# Mutating a nanobody against a DUF7793 protein

The target is a DUF7793 domain-containing protein from an unclassified Aequorivita, possibly a single domain of it.

Target sequence: MERVLETEFCKFWTDGDILYIIYKPIEYLDIDIAKNIVSSRLRFQQGRKQVIFCDTRGIMDSSKIARDYLALEGSILTQKIAIFDDRKFATVMLKYYLFRNVPIVPTAIFTNRDDAITFLRIN

Starting nanobody, numbered sequentially: QVQLVESGGGLVQSGDSLRLSCTASGRSISNDAVGWYRQAPGKRRELVADIIGSRAFDYADSVKGRFTISRDNTKDTVYLQMNSLKPEDTAVYYCNAVDPDEIEEYWGKGTQVTVSS

Backbone model:
Amino acid sequence: MERVLETEFCKFWTDGDILYIIYKPIEYLDIDIAKNIVSSRLRFQQGRKQVIFCDTRGIMDSSKIARDYLALEGSILTQKIAIFDDRKFATVMLKYYLFRNVPIVPTAIFTNRDDAITFLRIN
Amino acid sequence: QVQLVESGGGLVQSGDSLRLSCTASGRSISNDAVGWYRQAPGKRRELVADIIGSRAFDYADSVKGRFTISRDNTKDTVYLQMNSLKPEDTAVYYCNAVDPDEIEEYWGKGTQVTVSS
């Protein structure tokens, strides 16, 4: 039976070794929401280190402290992260952010879902 | 080689305003992510404000409500309007441009801002 966790902010599920995280509509992602999302992910993972598919299209705006929290604390129990977002502004913002803040684990941004999955499956 | 050019720095008194400008020689920065950074003697360089597209994105907490970043693409220029200046704003201010498509970064040589008591 496939486990699914749905919170106010995200939907989580696993398919093979991939943990899928789909952000729900969030007008402004502040530090409290970021902490909630990370806490929910860690509870869902139950100590397993996983590769992450993260669909960020639901996020409209965020604070710097929230983004920094997700980049650092949000990498706990992760091996590799693919961020899927096909909005032009989000893609530019995410590339700029990752250029400035070198991720702890391999992280890349994709506008095509299949490319994101391929990235997560390459060793 | 692309060179960013900052202008508008100077010596001012506490409470004064200054406007910094950033342009590029040899290319347009209209599509770049552009940031203003500052570095005081003996301190690390810190982000002051940045703009992505036409949208001011981040401000350092110490400058919120006093500084405004903006972009005028008809002049291919990014501005930092600095109001209500304080002595702790004293630093060399650097313009930084990042081309997200080529993942290339450009820095200016900086402009000095000095705020006396």

All structures and outcomes here are computed predictions, and none has been checked by experiment.

## F57I

F57I, in CDR2, is predicted to be tolerated, ranking about level with the starting design, which remains the incumbent. The binder's Phe57 lies against the target's Arg67, Phe89 and Met93, whereas isoleucine reaches only Met93. A smaller hydrophobic side chain apparently suffices.

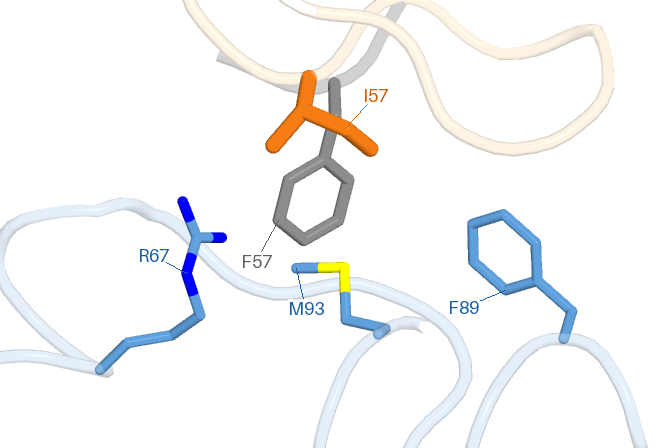
F57I beside target Arg67, Phe89 and Met93, with the old side chain gray, the new one orange and target residues blue. Here and below, any dashes link polar atoms that lie close in one sampled model; some don't hold up in repeat predictions, and the text doesn't count them.

## D58V

D58V, also in CDR2, ranks worse. The binder's Asp58 rests against target Lys64 and forms a salt bridge with Arg67. The variant cannot be placed reliably, but valine is presumably a poor substitute for a compact acid between basic residues.

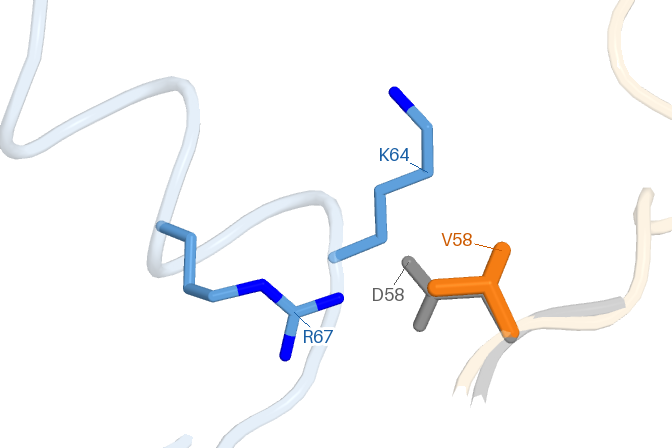
D58V laid onto the earlier design's pose, with target Lys64 and Arg67.

## A33F

The CDR1 mutation A33F is predicted to impair binding. The binder's Ala33 sits against target Tyr96, and with phenylalanine the complex has no dependable geometry. There may be too little room for a ring.

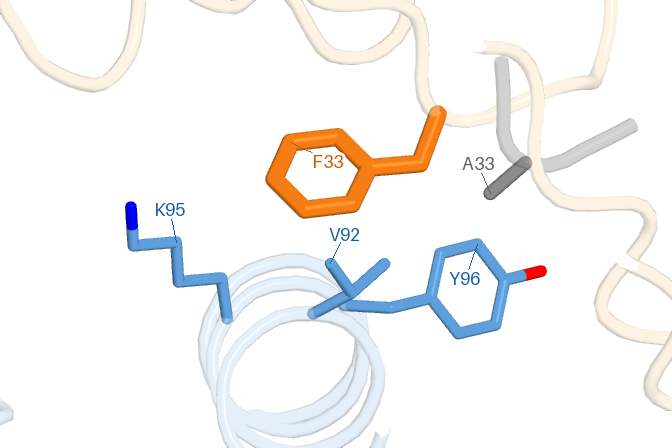
A33F with target Val92, Lys95 and Tyr96.

## F57T

F57T gives a poorer predicted binder, with no convincing docked arrangement. Threonine is branched like isoleucine but smaller and polar, so it probably offers too little nonpolar surface to the target's Phe89 and Met93.

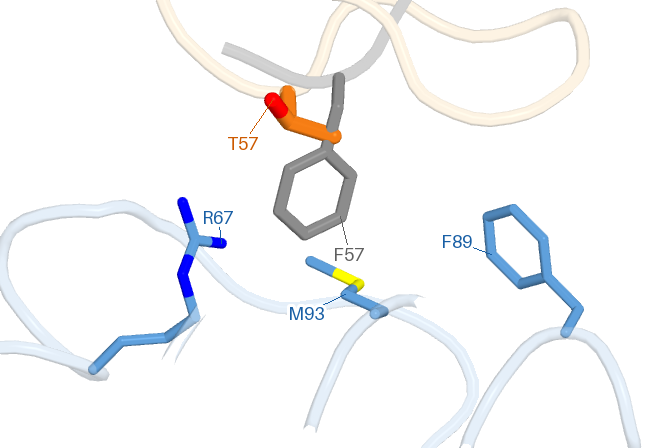
F57T with target Arg67, Phe89 and Met93.

## R55V

R55V, in CDR2, is predicted to be damaging. The binder's Arg55 leans on target Phe89, an aromatic partner that suits its long stem and flat guanidinium. Valine may be too short, though the variant's placement is too uncertain to tell.

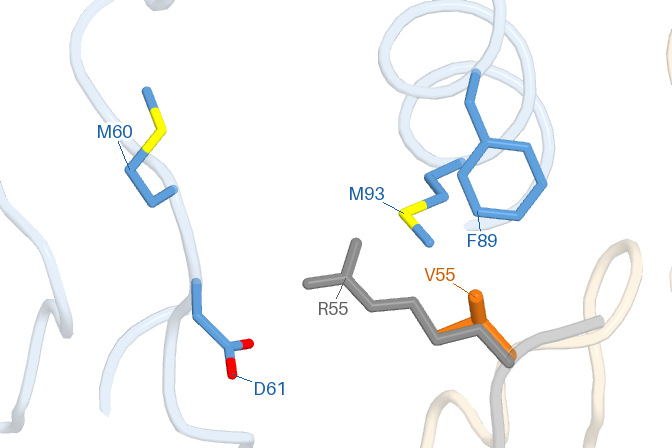
R55V with target Met60, Asp61, Phe89 and Met93.

## F57E

F57E ranks below the incumbent and leaves the binding mode unresolved. Although glutamate could in principle pair with target Arg67, it replaces a ring that also meets Phe89 and Met93. Hydrophobic character seems to matter more here.

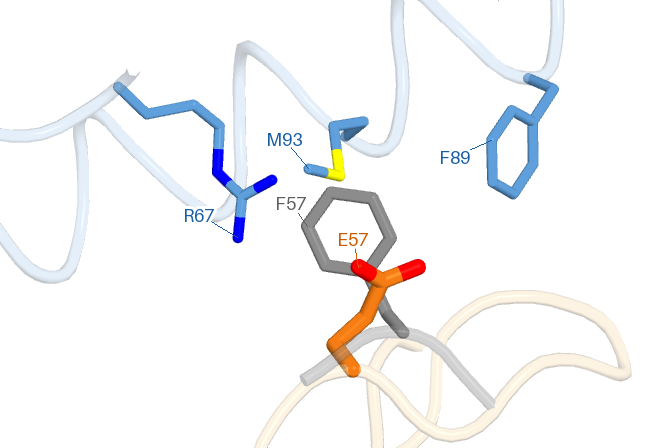
F57E with target Arg67, Phe89 and Met93.

## P100I

P100I, in CDR3, is predicted to improve binding and becomes the incumbent. The binder's Pro100 touches only target Val92, while Ile100 also reaches Lys95 and Tyr96. Broader nonpolar contact along this helix is a plausible cause, and removing proline may also relax the loop.

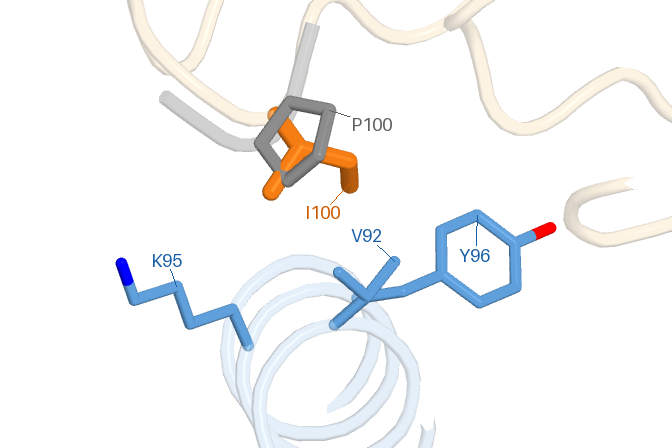
P100I with target Val92, Lys95 and Tyr96.

## D58Y

On the P100I background, D58Y ranks far worse. No trustworthy complex emerges, but tyrosine cannot reproduce the salt bridge from binder Asp58 to target Arg67, and its bulk may fit badly beside Lys64.

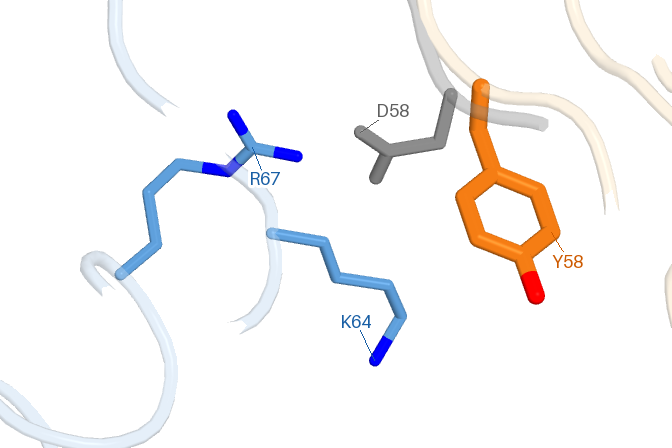
D58Y with target Lys64 and Arg67.

## I103Q

I103Q, in CDR3, yields a better predicted binder and joins P100I in the incumbent. Isoleucine and glutamine both lie against target Phe99, so the contacts do not explain the gain. They do suggest that this position can accommodate a polar side chain.

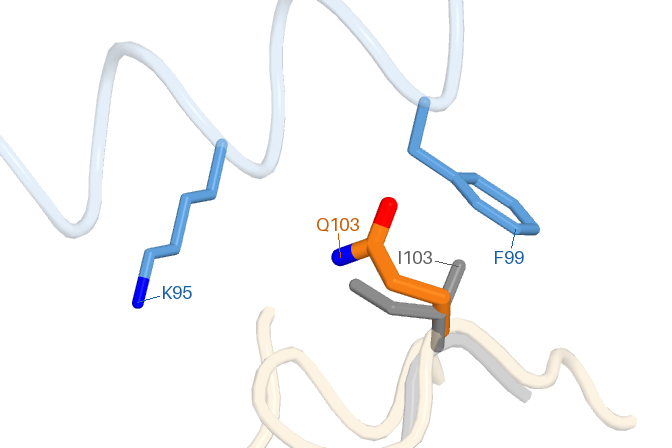
I103Q with target Lys95 and Phe99.

## D50Q

The CDR2 mutation D50Q is predicted to be advantageous and is carried forward with P100I and I103Q. Like aspartate, Gln50 both hydrogen-bonds to target Tyr96 and rests against it. The differences lie elsewhere: the binder's framework Leu47 now meets target Lys64, and binder Asp101 forms a salt bridge with target Lys95, while binder Phe57 leaves Arg67. A neutral amide may be cheaper to bury than a carboxylate, or the benefit may come from this resettling of the interface.

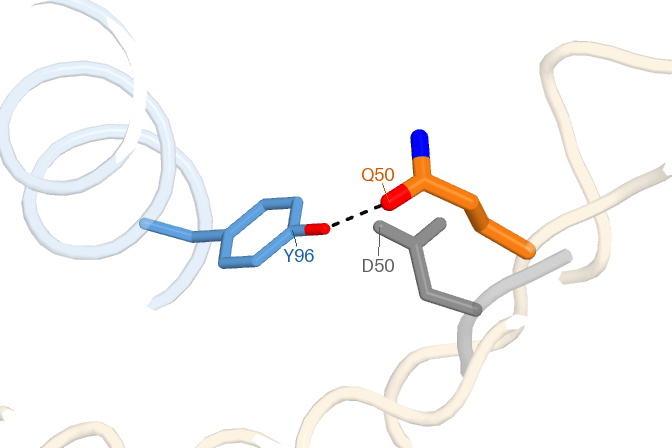
D50Q with target Tyr96.

## I52D

I52D, in CDR2, is a much poorer predicted binder. The incumbent's Ile52 nestles among target Phe89, Met93 and Tyr96, and the variant finds no well-defined position. Aspartate removes hydrophobic bulk and brings a charge into nonpolar surroundings, and both are likely to be costly.

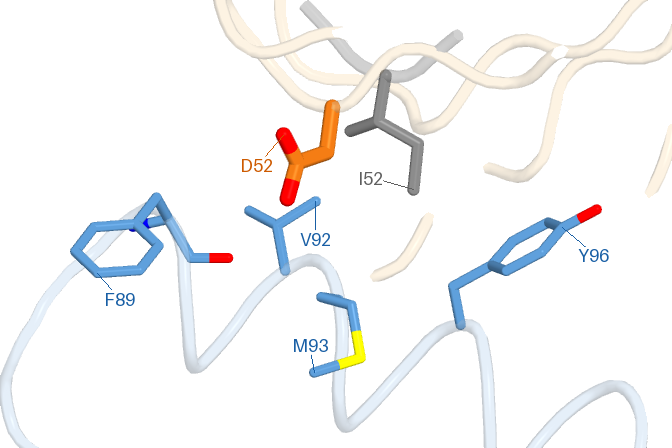
I52D with target Phe89, Val92, Met93 and Tyr96.

## D101S

D101S, in CDR3, leaves the ranking essentially unchanged and is not adopted. The salt bridge from binder Asp101 to target Lys95 disappears, and serine makes no persistent contact, while binder Ile100 gains one with target Tyr96. Either the bridge contributes little or that contact compensates, so the bridge is a doubtful explanation for the benefit of D50Q.

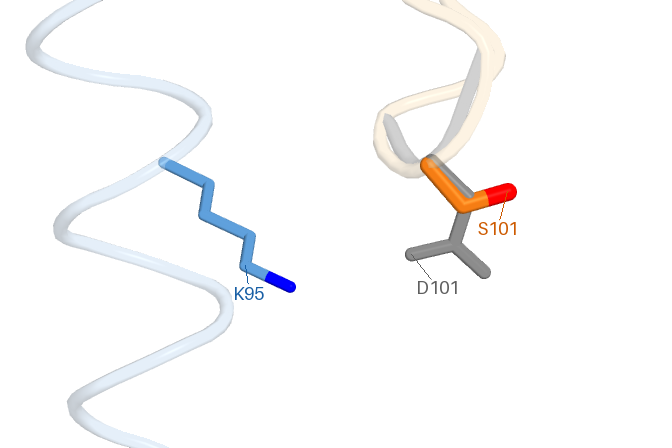
D101S with target Lys95.

## R55G

R55G ranks worse than the incumbent. Glycine gives up the contact between binder Arg55 and target Phe89, and binder Phe57 also comes away from Met93 and Tyr96, which it touches in the incumbent. Taken with R55V, this suggests that the long side chain covers Phe89 and may help hold CDR2 in place.

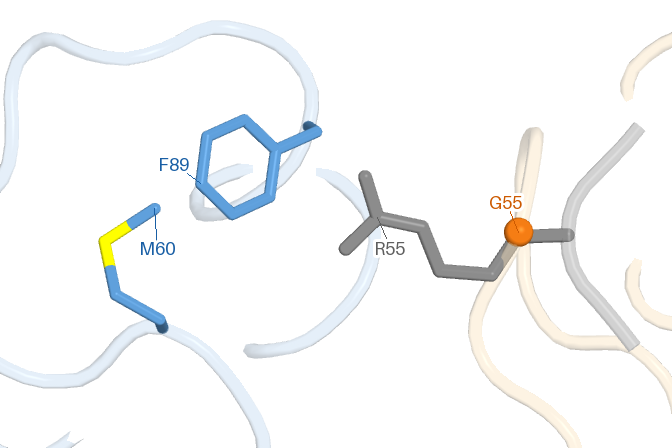
R55G with target Met60 and Phe89.

## I52G

I52G is predicted to impair binding severely. Where binder Ile52 fits against target Phe89, Met93 and Tyr96, glycine only grazes Phe89 and Val92. The binder's Leu47 and Asp58 also lose their seating against target Lys64. A new hydrogen bond from binder Tyr37 to target Tyr96, and contact between binder Ile100 and target Val92, do not compensate. Since glycine adds no charge, losing the hydrophobic bulk appears harmful in itself.

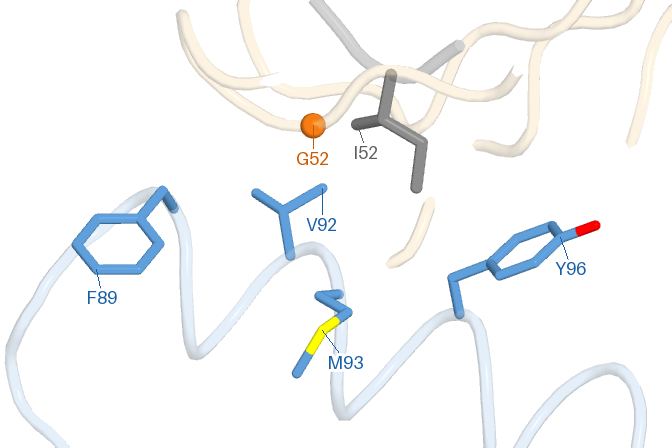
I52G with target Phe89, Val92, Met93 and Tyr96.

## D58Y on the Gln50 and Gln103 background

D58Y in the current incumbent ranks far worse, as it does on the earlier background. Binder Asp58 here hydrogen-bonds to the backbone of target Lys64, rests against that residue and pairs with Arg67. Tyrosine keeps only the packing with Lys64. Elsewhere in the binder, Phe57 trades target Tyr96 for Arg67, Ile100 gains Tyr96, and Asp101 loses its bridge to Lys95. The loss of aspartate's polar anchoring is the likeliest cause.

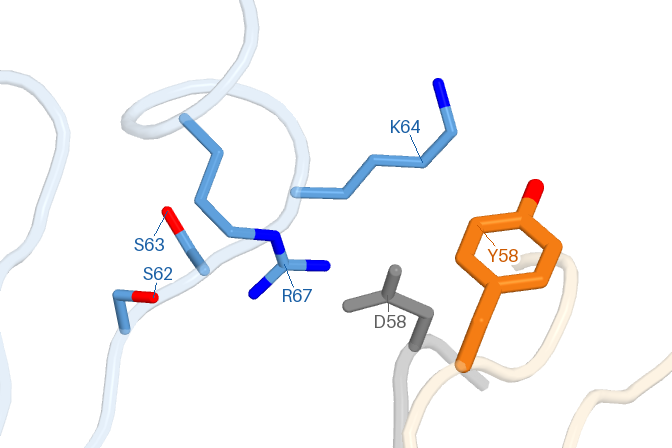
D58Y with target Ser62, Ser63, Lys64 and Arg67.

## D58E

D58E is predicted to be highly damaging. Glutamate preserves the salt bridge to target Arg67 but loses both the backbone hydrogen bond and the packing with Lys64, and binder Phe57 separates from target Met93 and Tyr96. Charge alone is evidently insufficient: the extra methylene seems to prevent the carboxylate from engaging Arg67 and the backbone together.

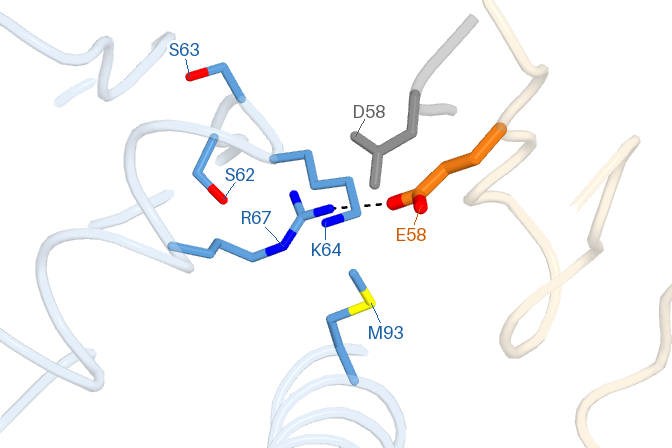
D58E with target Ser62, Ser63, Lys64, Arg67 and Met93.

## What the target wants from a binder

The best design carries D50Q, P100I and I103Q. It ranks far better than the starting nanobody, and its interface is predicted with confidence.

Final sequence: QVQLVESGGGLVQSGDSLRLSCTASGRSISNDAVGWYRQAPGKRRELVAQIIGSRAFDYADSVKGRFTISRDNTKDTVYLQMNSLKPEDTAVYYCNAVDIDEQEEYWGKGTQVTVSS

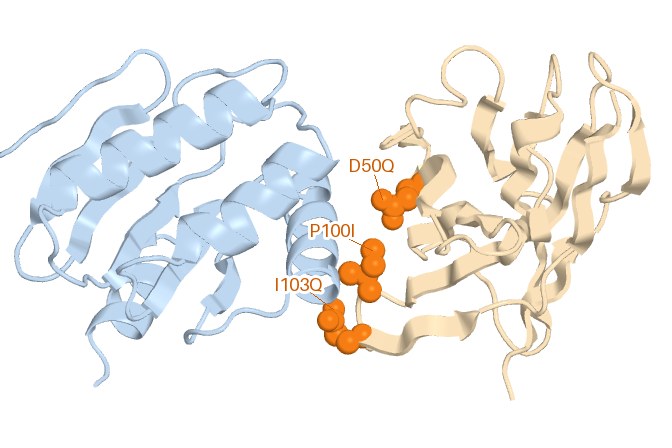
The final complex, with the target pale blue, the binder pale orange and the side chains that differ from the start as orange spheres.

The predictions favor a binder that covers the target's helical patch of Phe89, Met93 and Tyr96 with hydrophobic side chains. Binder position 52 needs nonpolar bulk such as isoleucine, position 57 accepts phenylalanine or, on the starting background, isoleucine, and position 55 does best with its long arginine. Around target Tyr96, the preferred binder residues are a small alanine at 33 and a hydrogen-bonding glutamine at 50. Beside target Lys64 and Arg67, aspartate at binder position 58 outranks every replacement tried, apparently for its length as well as its charge.

In CDR3, the predictions prefer isoleucine at 100, which ends up against target Lys95, and glutamine at 103, against Phe99, while the acid at 101 appears dispensable. The binder's Tyr37, Asn96 and Glu105 make polar contacts with target Arg100, Val98 lies against Tyr96 and Phe99, and Leu47 meets Lys64, but these positions are not varied, so their importance is unknown.

The changes to avoid, by these predictions, are a bulky ring at binder position 33, aspartate or glycine at 52, a short residue at 55, a polar one at 57, and replacement of Asp58, even by glutamate.